# Exploring a minibinder for cadherin-related family member 1

The target is a cadherin domain of human cadherin-related family member 1.

Target sequence: DSLYYVARIPENAPGGSSVVAVTAVDPDTGPWGEVKYSTYGTGADLFLIHPSTGLIYTQPWASLDAEATARYNFYVKAEDMEGKYSVAEVFITLLDVNDHPPQF

Starting binder sequence: SLSAEEEFFKYFLGEDLYERFLRAAKRKSSDKKEIAEAIREIIKESGVFDFSDKQIDRIADFFLRIIKEENQ

Here is the predicted structure of the unmutated complex.
Amino acid sequence: DSLYYVARIPENAPGGSSVVAVTAVDPDTGPWGEVKYSTYGTGADLFLIHPSTGLIYTQPWASLDAEATARYNFYVKAEDMEGKYSVAEVFITLLDVNDHPPQF
Amino acid sequence: SLSAEEEFFKYFLGEDLYERFLRAAKRKSSDKKEIAEAIREIIKESGVFDFSDKQIDRIADFFLRIIKEENQ
Repeated sequence: DSLYYVARIPENAPGGSSVVAVTAVDPDTGPWGEVKYSTYGTGADLFLIHPSTGLIYTQPWASLDAEATARYNFYVKAEDMEGKYSVAEVFITLLDVNDHPPQF
Repeated sequence: SLSAEEEFFKYFLGEDLYERFLRAAKRKSSDKKEIAEAIREIIKESGVFDFSDKQIDRIADFFLRIIKEENQ
């Protein structure tokens, strides 16, 4: 069963903004087992994941709107204490900031 | 801003680990490469956080900026 996450954030979101939370459950130990989250892949360097909560944040040092790319994808690894792991993919789309006033 | 980055990293790392990074960085004070190496050692010891080389470089740069601000 392939697992993936999709998120959309404004391109001008402040650094350190929440993007999406990922959650894995170790089938051998259930929800009480410890799982460590990490990321890899080319797009992952612009985001941070908290290793215990699975919360993904935008980079804190610069807004993503300074980048030329509107779409990012990377992998999240969820690893147990024995080194067993599973992988999910994360897709992030930066939404263009709308400068137009609302239309009736 | 540097204060917003500071606030985030204190929250993200937790106060204890943040202060460990800061203390280690102050011992290396003007050498980003040595700050990065000290951070790698702390991460390796704890085994909790996993950062890429690019992320560690950016974190080291952040702490260098913090130290420079304190020494103004």

All structures here are computer models, and the effects on binding are estimates that no experiment has tested.

## 1. What do E5W and Q55R do?

In the starting binder, our first incumbent, E5 rests against target W61, while Q55 hydrogen-bonds to the backbone of target A44 and F47 and touches target D45 and L48. Predicted affinity falls sharply, and no reliable bound arrangement emerges. Arginine may fit poorly where glutamine's amide meets the backbone, though the bulky tryptophan could also be responsible.

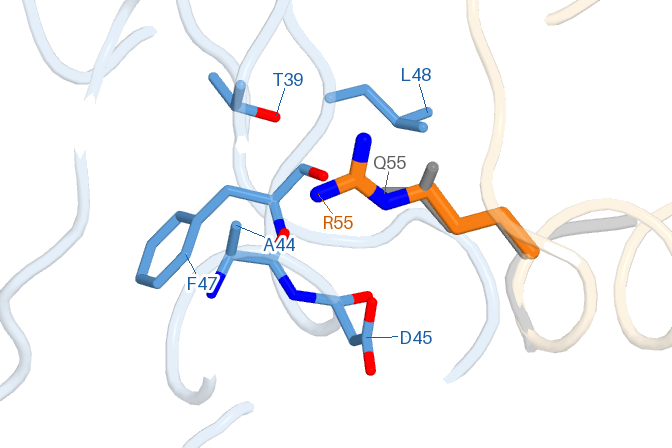
Q55R is overlaid on the earlier pose near target A44, D45 and F47, with the old side chain gray, the new one orange and target residues blue. Dashes in these pictures mark polar contacts in a single prediction; the text counts only contacts that most of the models share.

## 2. How do E5N and R58K fare?

Binder E5, in helix 1, and R58, in helix 4, both lean on target W61. This variant outperforms the start in silico and becomes the incumbent. N5 hydrogen-bonds to the backbone of target P60, and K58 bonds to target Q59 while keeping the tryptophan contact. Either new bond may help outweigh a lost one between binder Y11 and target Y57.

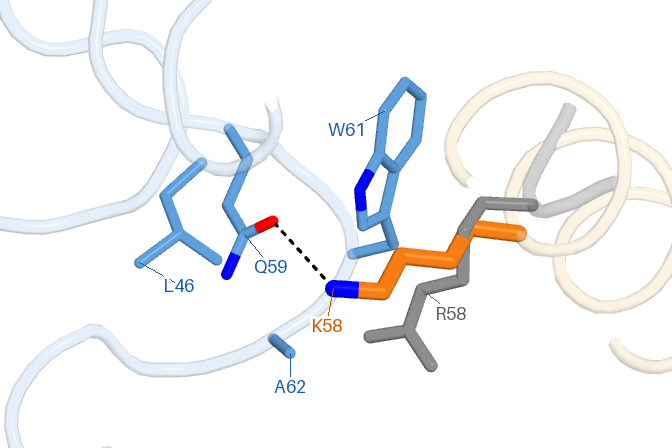
R58K is shown beside target Q59 and W61.

## 3. What follows from F49W and Q55M?

The binder's loop residue F49 touches target P51, and its Q55 now bonds to the backbone of target D45 and F47. The pair underperforms badly in silico. W49 reaches target H50 and P51, and M55 meets target L48, Q59 and W61. Methionine cannot reproduce the amide's hydrogen bonds, a plausible cost that the added packing may not repay.

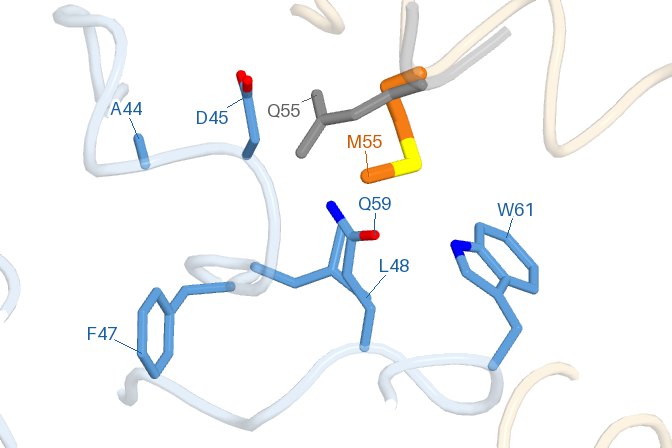
Q55M appears among target D45, F47, L48, Q59 and W61.

## 4. What happens with V48R and F49I?

In the binder's loop, V48 grazes target K36 and P51, and F49 lies against that proline. Predicted affinity drops steeply, with no dependable placement of the binder. Arginine may be repelled by the target's lysine, or isoleucine may be a poor substitute for a flat ring.

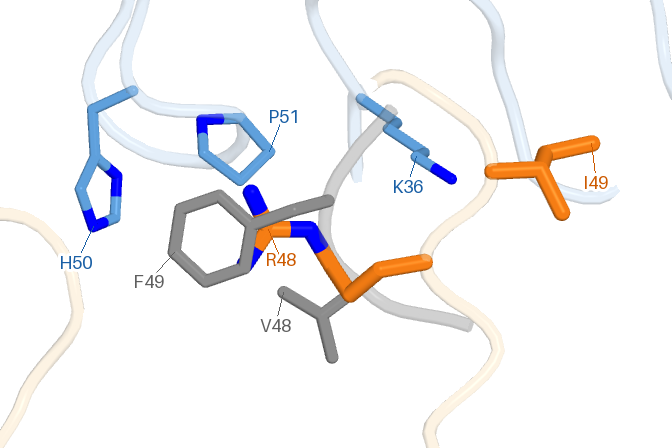
V48R and F49I are overlaid on the earlier pose near target K36, H50 and P51.

## 5. How about D50Y, F51L and K58A?

Binder D50 forms a salt bridge with target K36, F51 contacts target L48, and K58 engages target Q59 and W61. The result is a large fall in predicted affinity. Y50 settles against target S38, L51 only skims the target's leucine, and A58 touches target Q59 without a hydrogen bond. These losses may add up.

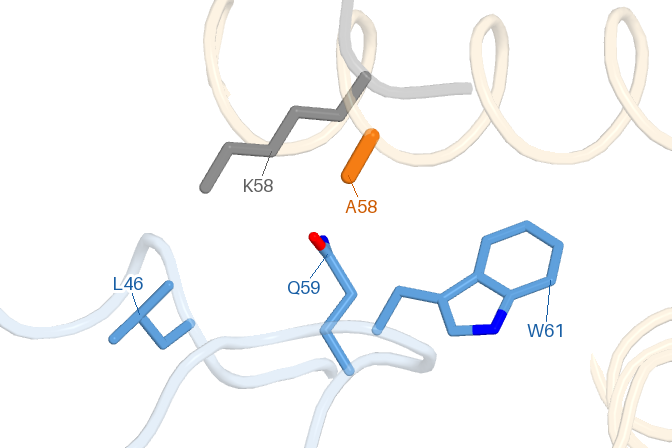
K58A is drawn with target L46, Q59 and W61.

## 6. Where do F12T, G47S and K54H lead?

Binder F12 nestles among target L48, I49, H50 and Y57. The backbone of binder G47 bonds to target K36, and K54 lies against target D45. The variant heavily underperforms in silico, and its position on the target is uncertain. Losing F12's broad nonpolar surface is a likely cause, although it is not tested alone.

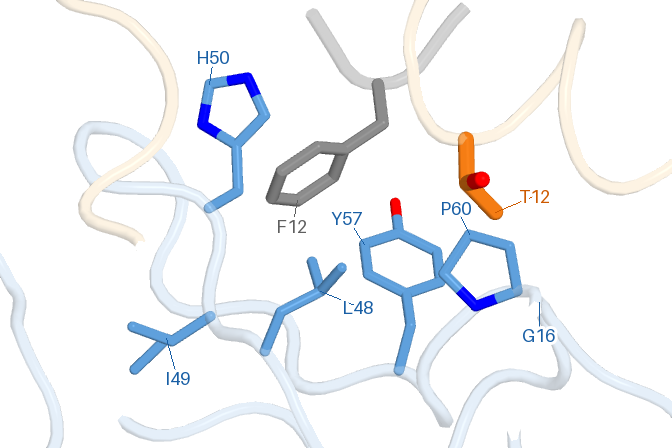
F12T is pictured near target L48, I49, H50 and Y57.

## 7. What comes of K28Y, V48E and K54V?

Binder K28, in a loop, has no lasting target contact, V48 brushes target K36 and P51, and K54 touches target D45. Predicted affinity rises, and all three replacements join the incumbent. Y28 remains unengaged, E48 grazes target K36, H50 and P51, and V54 still meets the aspartate. Glutamate might suit the nearby target lysine, but these similar contacts do not explain the gain.

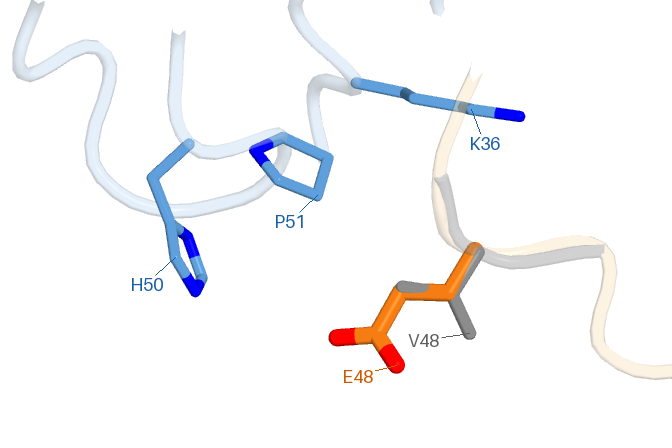
V48E is shown with target K36, H50 and P51.

## 8. How does the loop take F49Y and D50T?

In the new incumbent, F49 lies against target H50 and P51, while D50 pairs with target K36. The variant underperforms in silico. Y49 keeps only the proline contact, and T50 trades the salt bridge for contact with target S38. Either change could account for the decline.

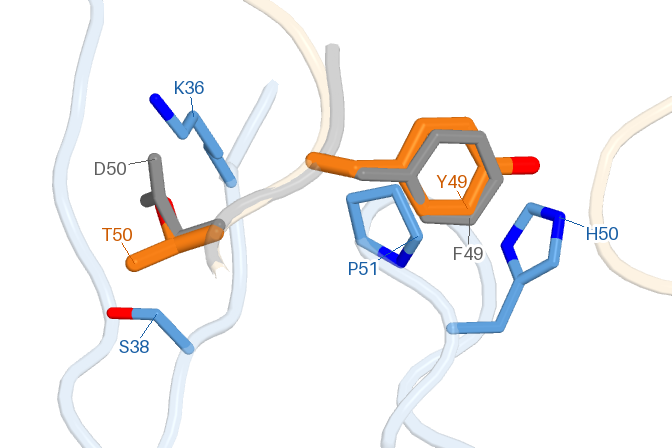
F49Y and D50T appear beside target K36, S38, H50 and P51.

## 9. What if D50T comes with N5P?

Binder N5 bonds to the backbone of target P60, and D50 bridges to target K36. Predicted affinity is about unchanged, so the incumbent stays. P5 rests on the target's proline without a hydrogen bond, and T50 again touches target S38. Neither polar link seems essential, which casts suspicion on F49Y in the previous variant.

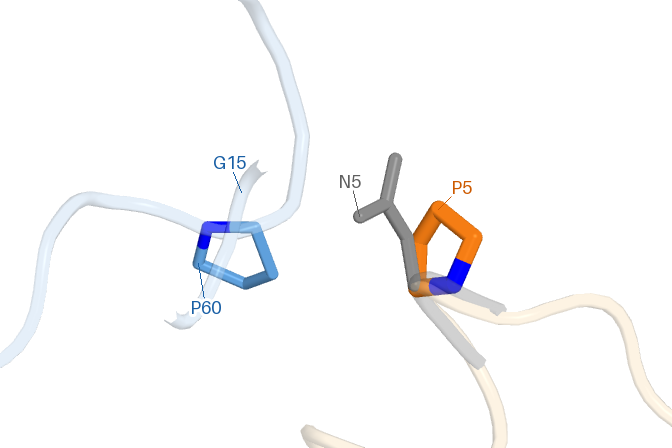
N5P is drawn near target G15 and P60.

## 10. What do A4R, F49Y and I67V bring?

The binder's helical residues A4 and I67 make no consistent target contact, whereas F49 meets target H50 and P51. Predicted affinity falls. R4 gains a hydrogen bond to the backbone of target G15 and V67 stays unengaged, but Y49 again loses the histidine contact. The repetition suggests that the added hydroxyl fits poorly here.

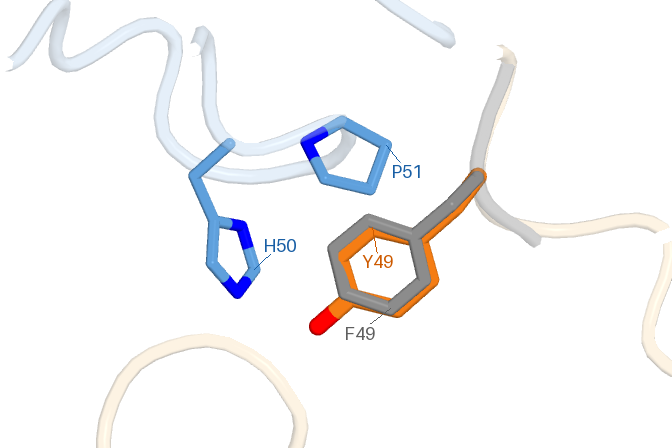
F49Y is pictured with target H50 and P51.

## 11. How do S52A, V54L and F62M compare?

Binder S52 hydrogen-bonds to target D45, V54 touches the same aspartate, and F62 leans on target W61. In silico, this combination underperforms by a wide margin. M62 contacts target P60 and W61, but neither A52 nor L54 holds a steady contact. Alanine lacks serine's hydroxyl, and a looser grip on the aspartate probably contributes.

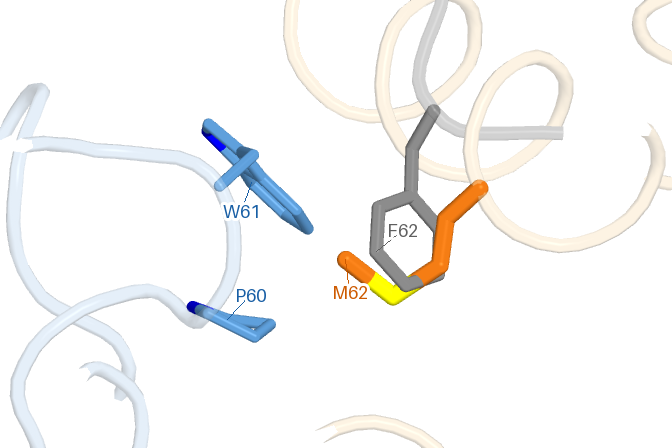
F62M is shown next to target P60 and W61.

## 12. What is the effect of F9Y, S52D and V54A?

Binder F9 sits against target L48, P60 and W61, while S52 and V54 engage target D45. Predicted affinity plunges, and the model offers no trustworthy pose. The new aspartate may repel the target's, and tyrosine may push a polar group into a greasy patch.

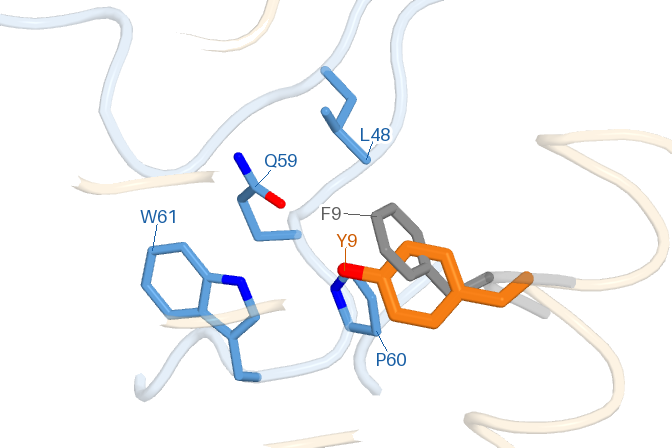
F9Y appears among target L48, Q59, P60 and W61.

## 13. How do N5R, E48I and D50M play out?

Binder N5 bonds to target P60, E48 lightly brushes target K36, H50 and P51, and D50 pairs with that lysine. Predicted affinity falls far below the incumbent's. R5 bonds to the backbone of target P60 and W61, I48 remains peripheral, and M50 touches target K36 and S38. Removing both negative charges near the lysine may cost more than arginine adds.

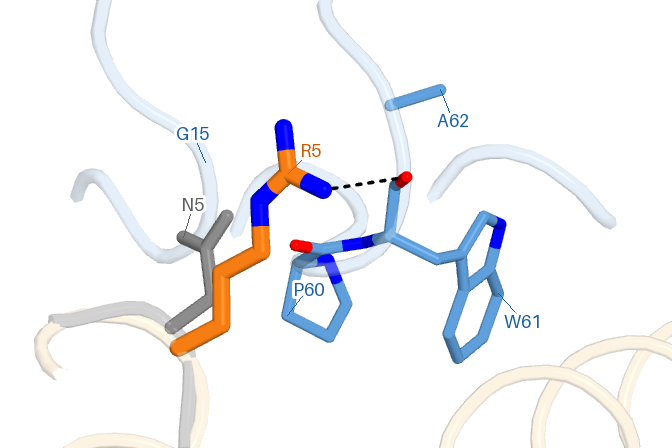
N5R is drawn beside target P60 and W61.

## 14. What about F12V, V54R and I59V?

Binder F12 covers target L48, I49, H50 and Y57, while in helix 4, V54 touches target D45 and I59 touches target W61. The variant greatly underperforms in silico and cannot be placed with confidence. As with F12T, a small branched side chain probably leaves the ring's space unfilled, though the other replacements may share the blame.

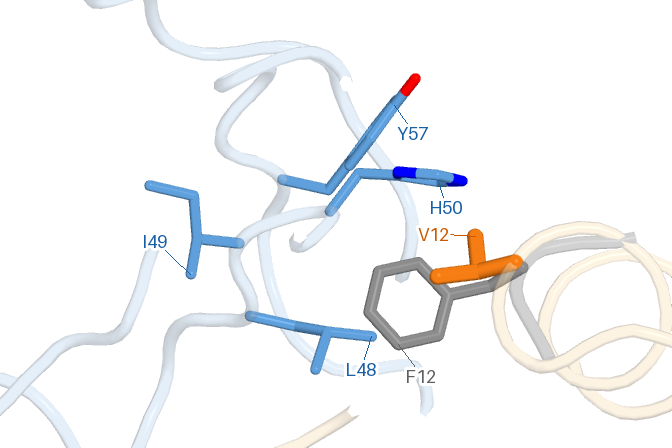
F12V is shown among target L48, I49, H50 and Y57.

## 15. What happens when A4R joins N5P?

Binder A4 has no regular partner on the target, and N5 bonds to the backbone of target P60. Predicted affinity declines. R4 finds no stable contact this time, and P5 hardly reaches the target's proline. Since N5P is tolerated alongside D50T, the trouble may lie with arginine or with this pairing.

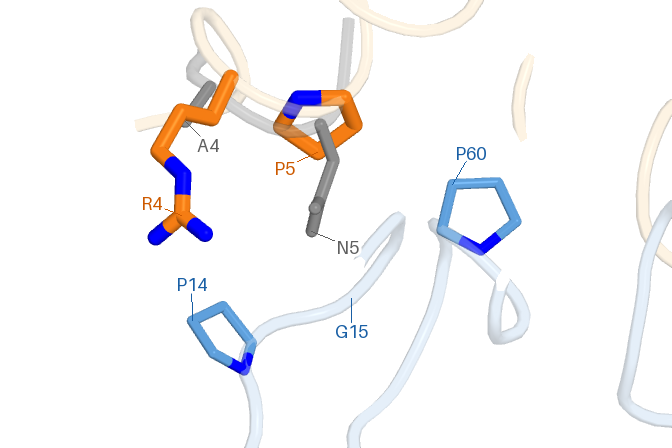
A4R and N5P are pictured near target P14, G15 and P60.

## 16. How does the loop respond to E48G and F51L?

Binder E48 skims target K36, H50 and P51, and F51 presses on target L48. A steep fall in predicted affinity follows. G48 and L51 make only glancing contacts, and target K36 loses its bonds to binder G47 and D50. Glycine may loosen the loop, while leucine again seems too small to replace the ring.

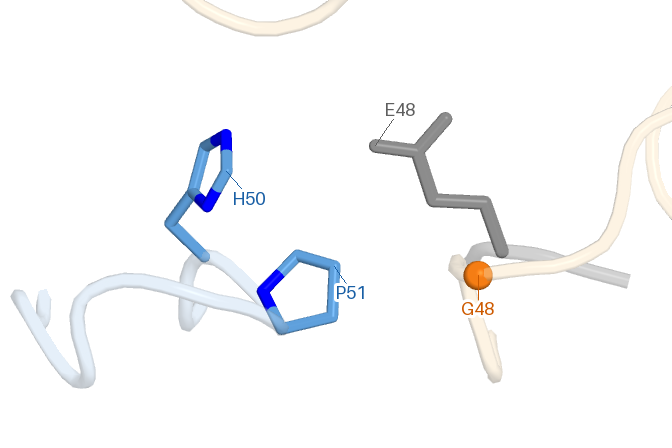
E48G appears with target H50 and P51.

## 17. What do F12Y and K58F change?

Binder F12 contacts target L48, I49, H50 and Y57, and K58 lies along target W61. The variant underperforms severely in silico. Y12 keeps those neighbors and adds a hydrogen bond to the backbone of target I49, while F58 touches target L46 and W61. Binder F9 loses contact with target L48, but the contacts offer no clear explanation for so large a drop.

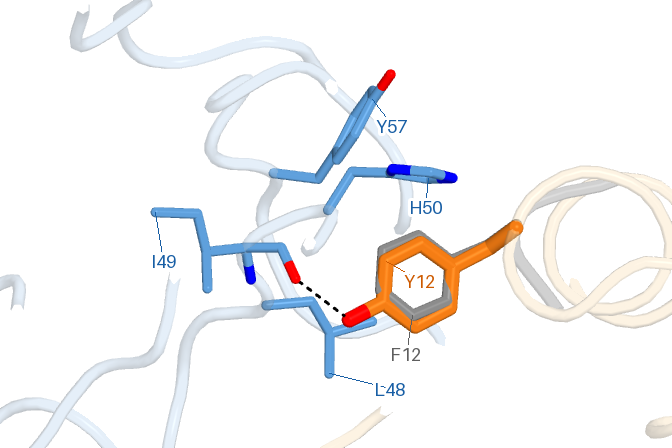
F12Y is drawn with target L48, I49, H50 and Y57.

## What does this target want from a binder?

The best design carries E5N, K28Y, V48E, K54V and R58K. It far outperforms the start in silico, and its interface is modeled with confidence.

Final binder sequence: SLSANEEFFKYFLGEDLYERFLRAAKRYSSDKKEIAEAIREIIKESGEFDFSDVQIDKIADFFLRIIKEENQ

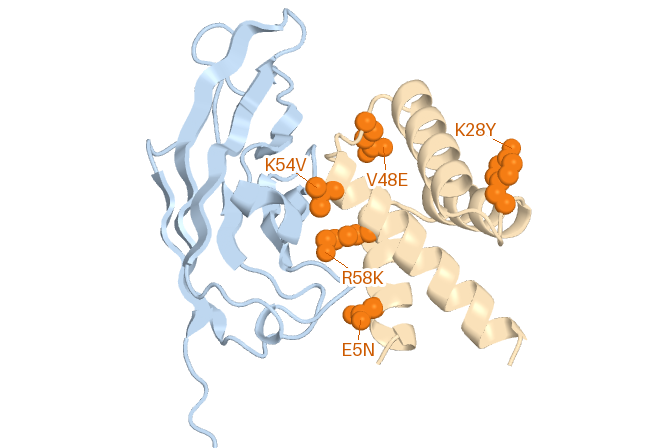
The final complex shows the target in pale blue and the binder in pale orange, with side chains that differ from the start as orange spheres.

The predictions favor a phenylalanine-rich face. Binder F8, F9 and F12 cover the patch around target L48, Y57 and P60, while loop residues F49 and F51 meet target H50, P51 and L48. Binder K58, I59 and F62 gather around target W61. Every variant that replaces an interface phenylalanine underperforms in silico, even with tyrosine or tryptophan, although each also carries other replacements.

Around that face, the models favor small or amide-bearing hydrogen-bond partners: binder S52 for target D45, and Q55 and N5 for the target's backbone, with proline tolerated at position 5 in one pairing. Valine serves at binder position 54. Near target K36, they favor keeping binder G47 and some negative charge at position 48 or 50.

The predictions argue against shrinking the rings or adding hydroxyls to them, stripping both acids from that loop, or placing an acid against target D45. Extra contacts alone are no assurance of higher predicted affinity.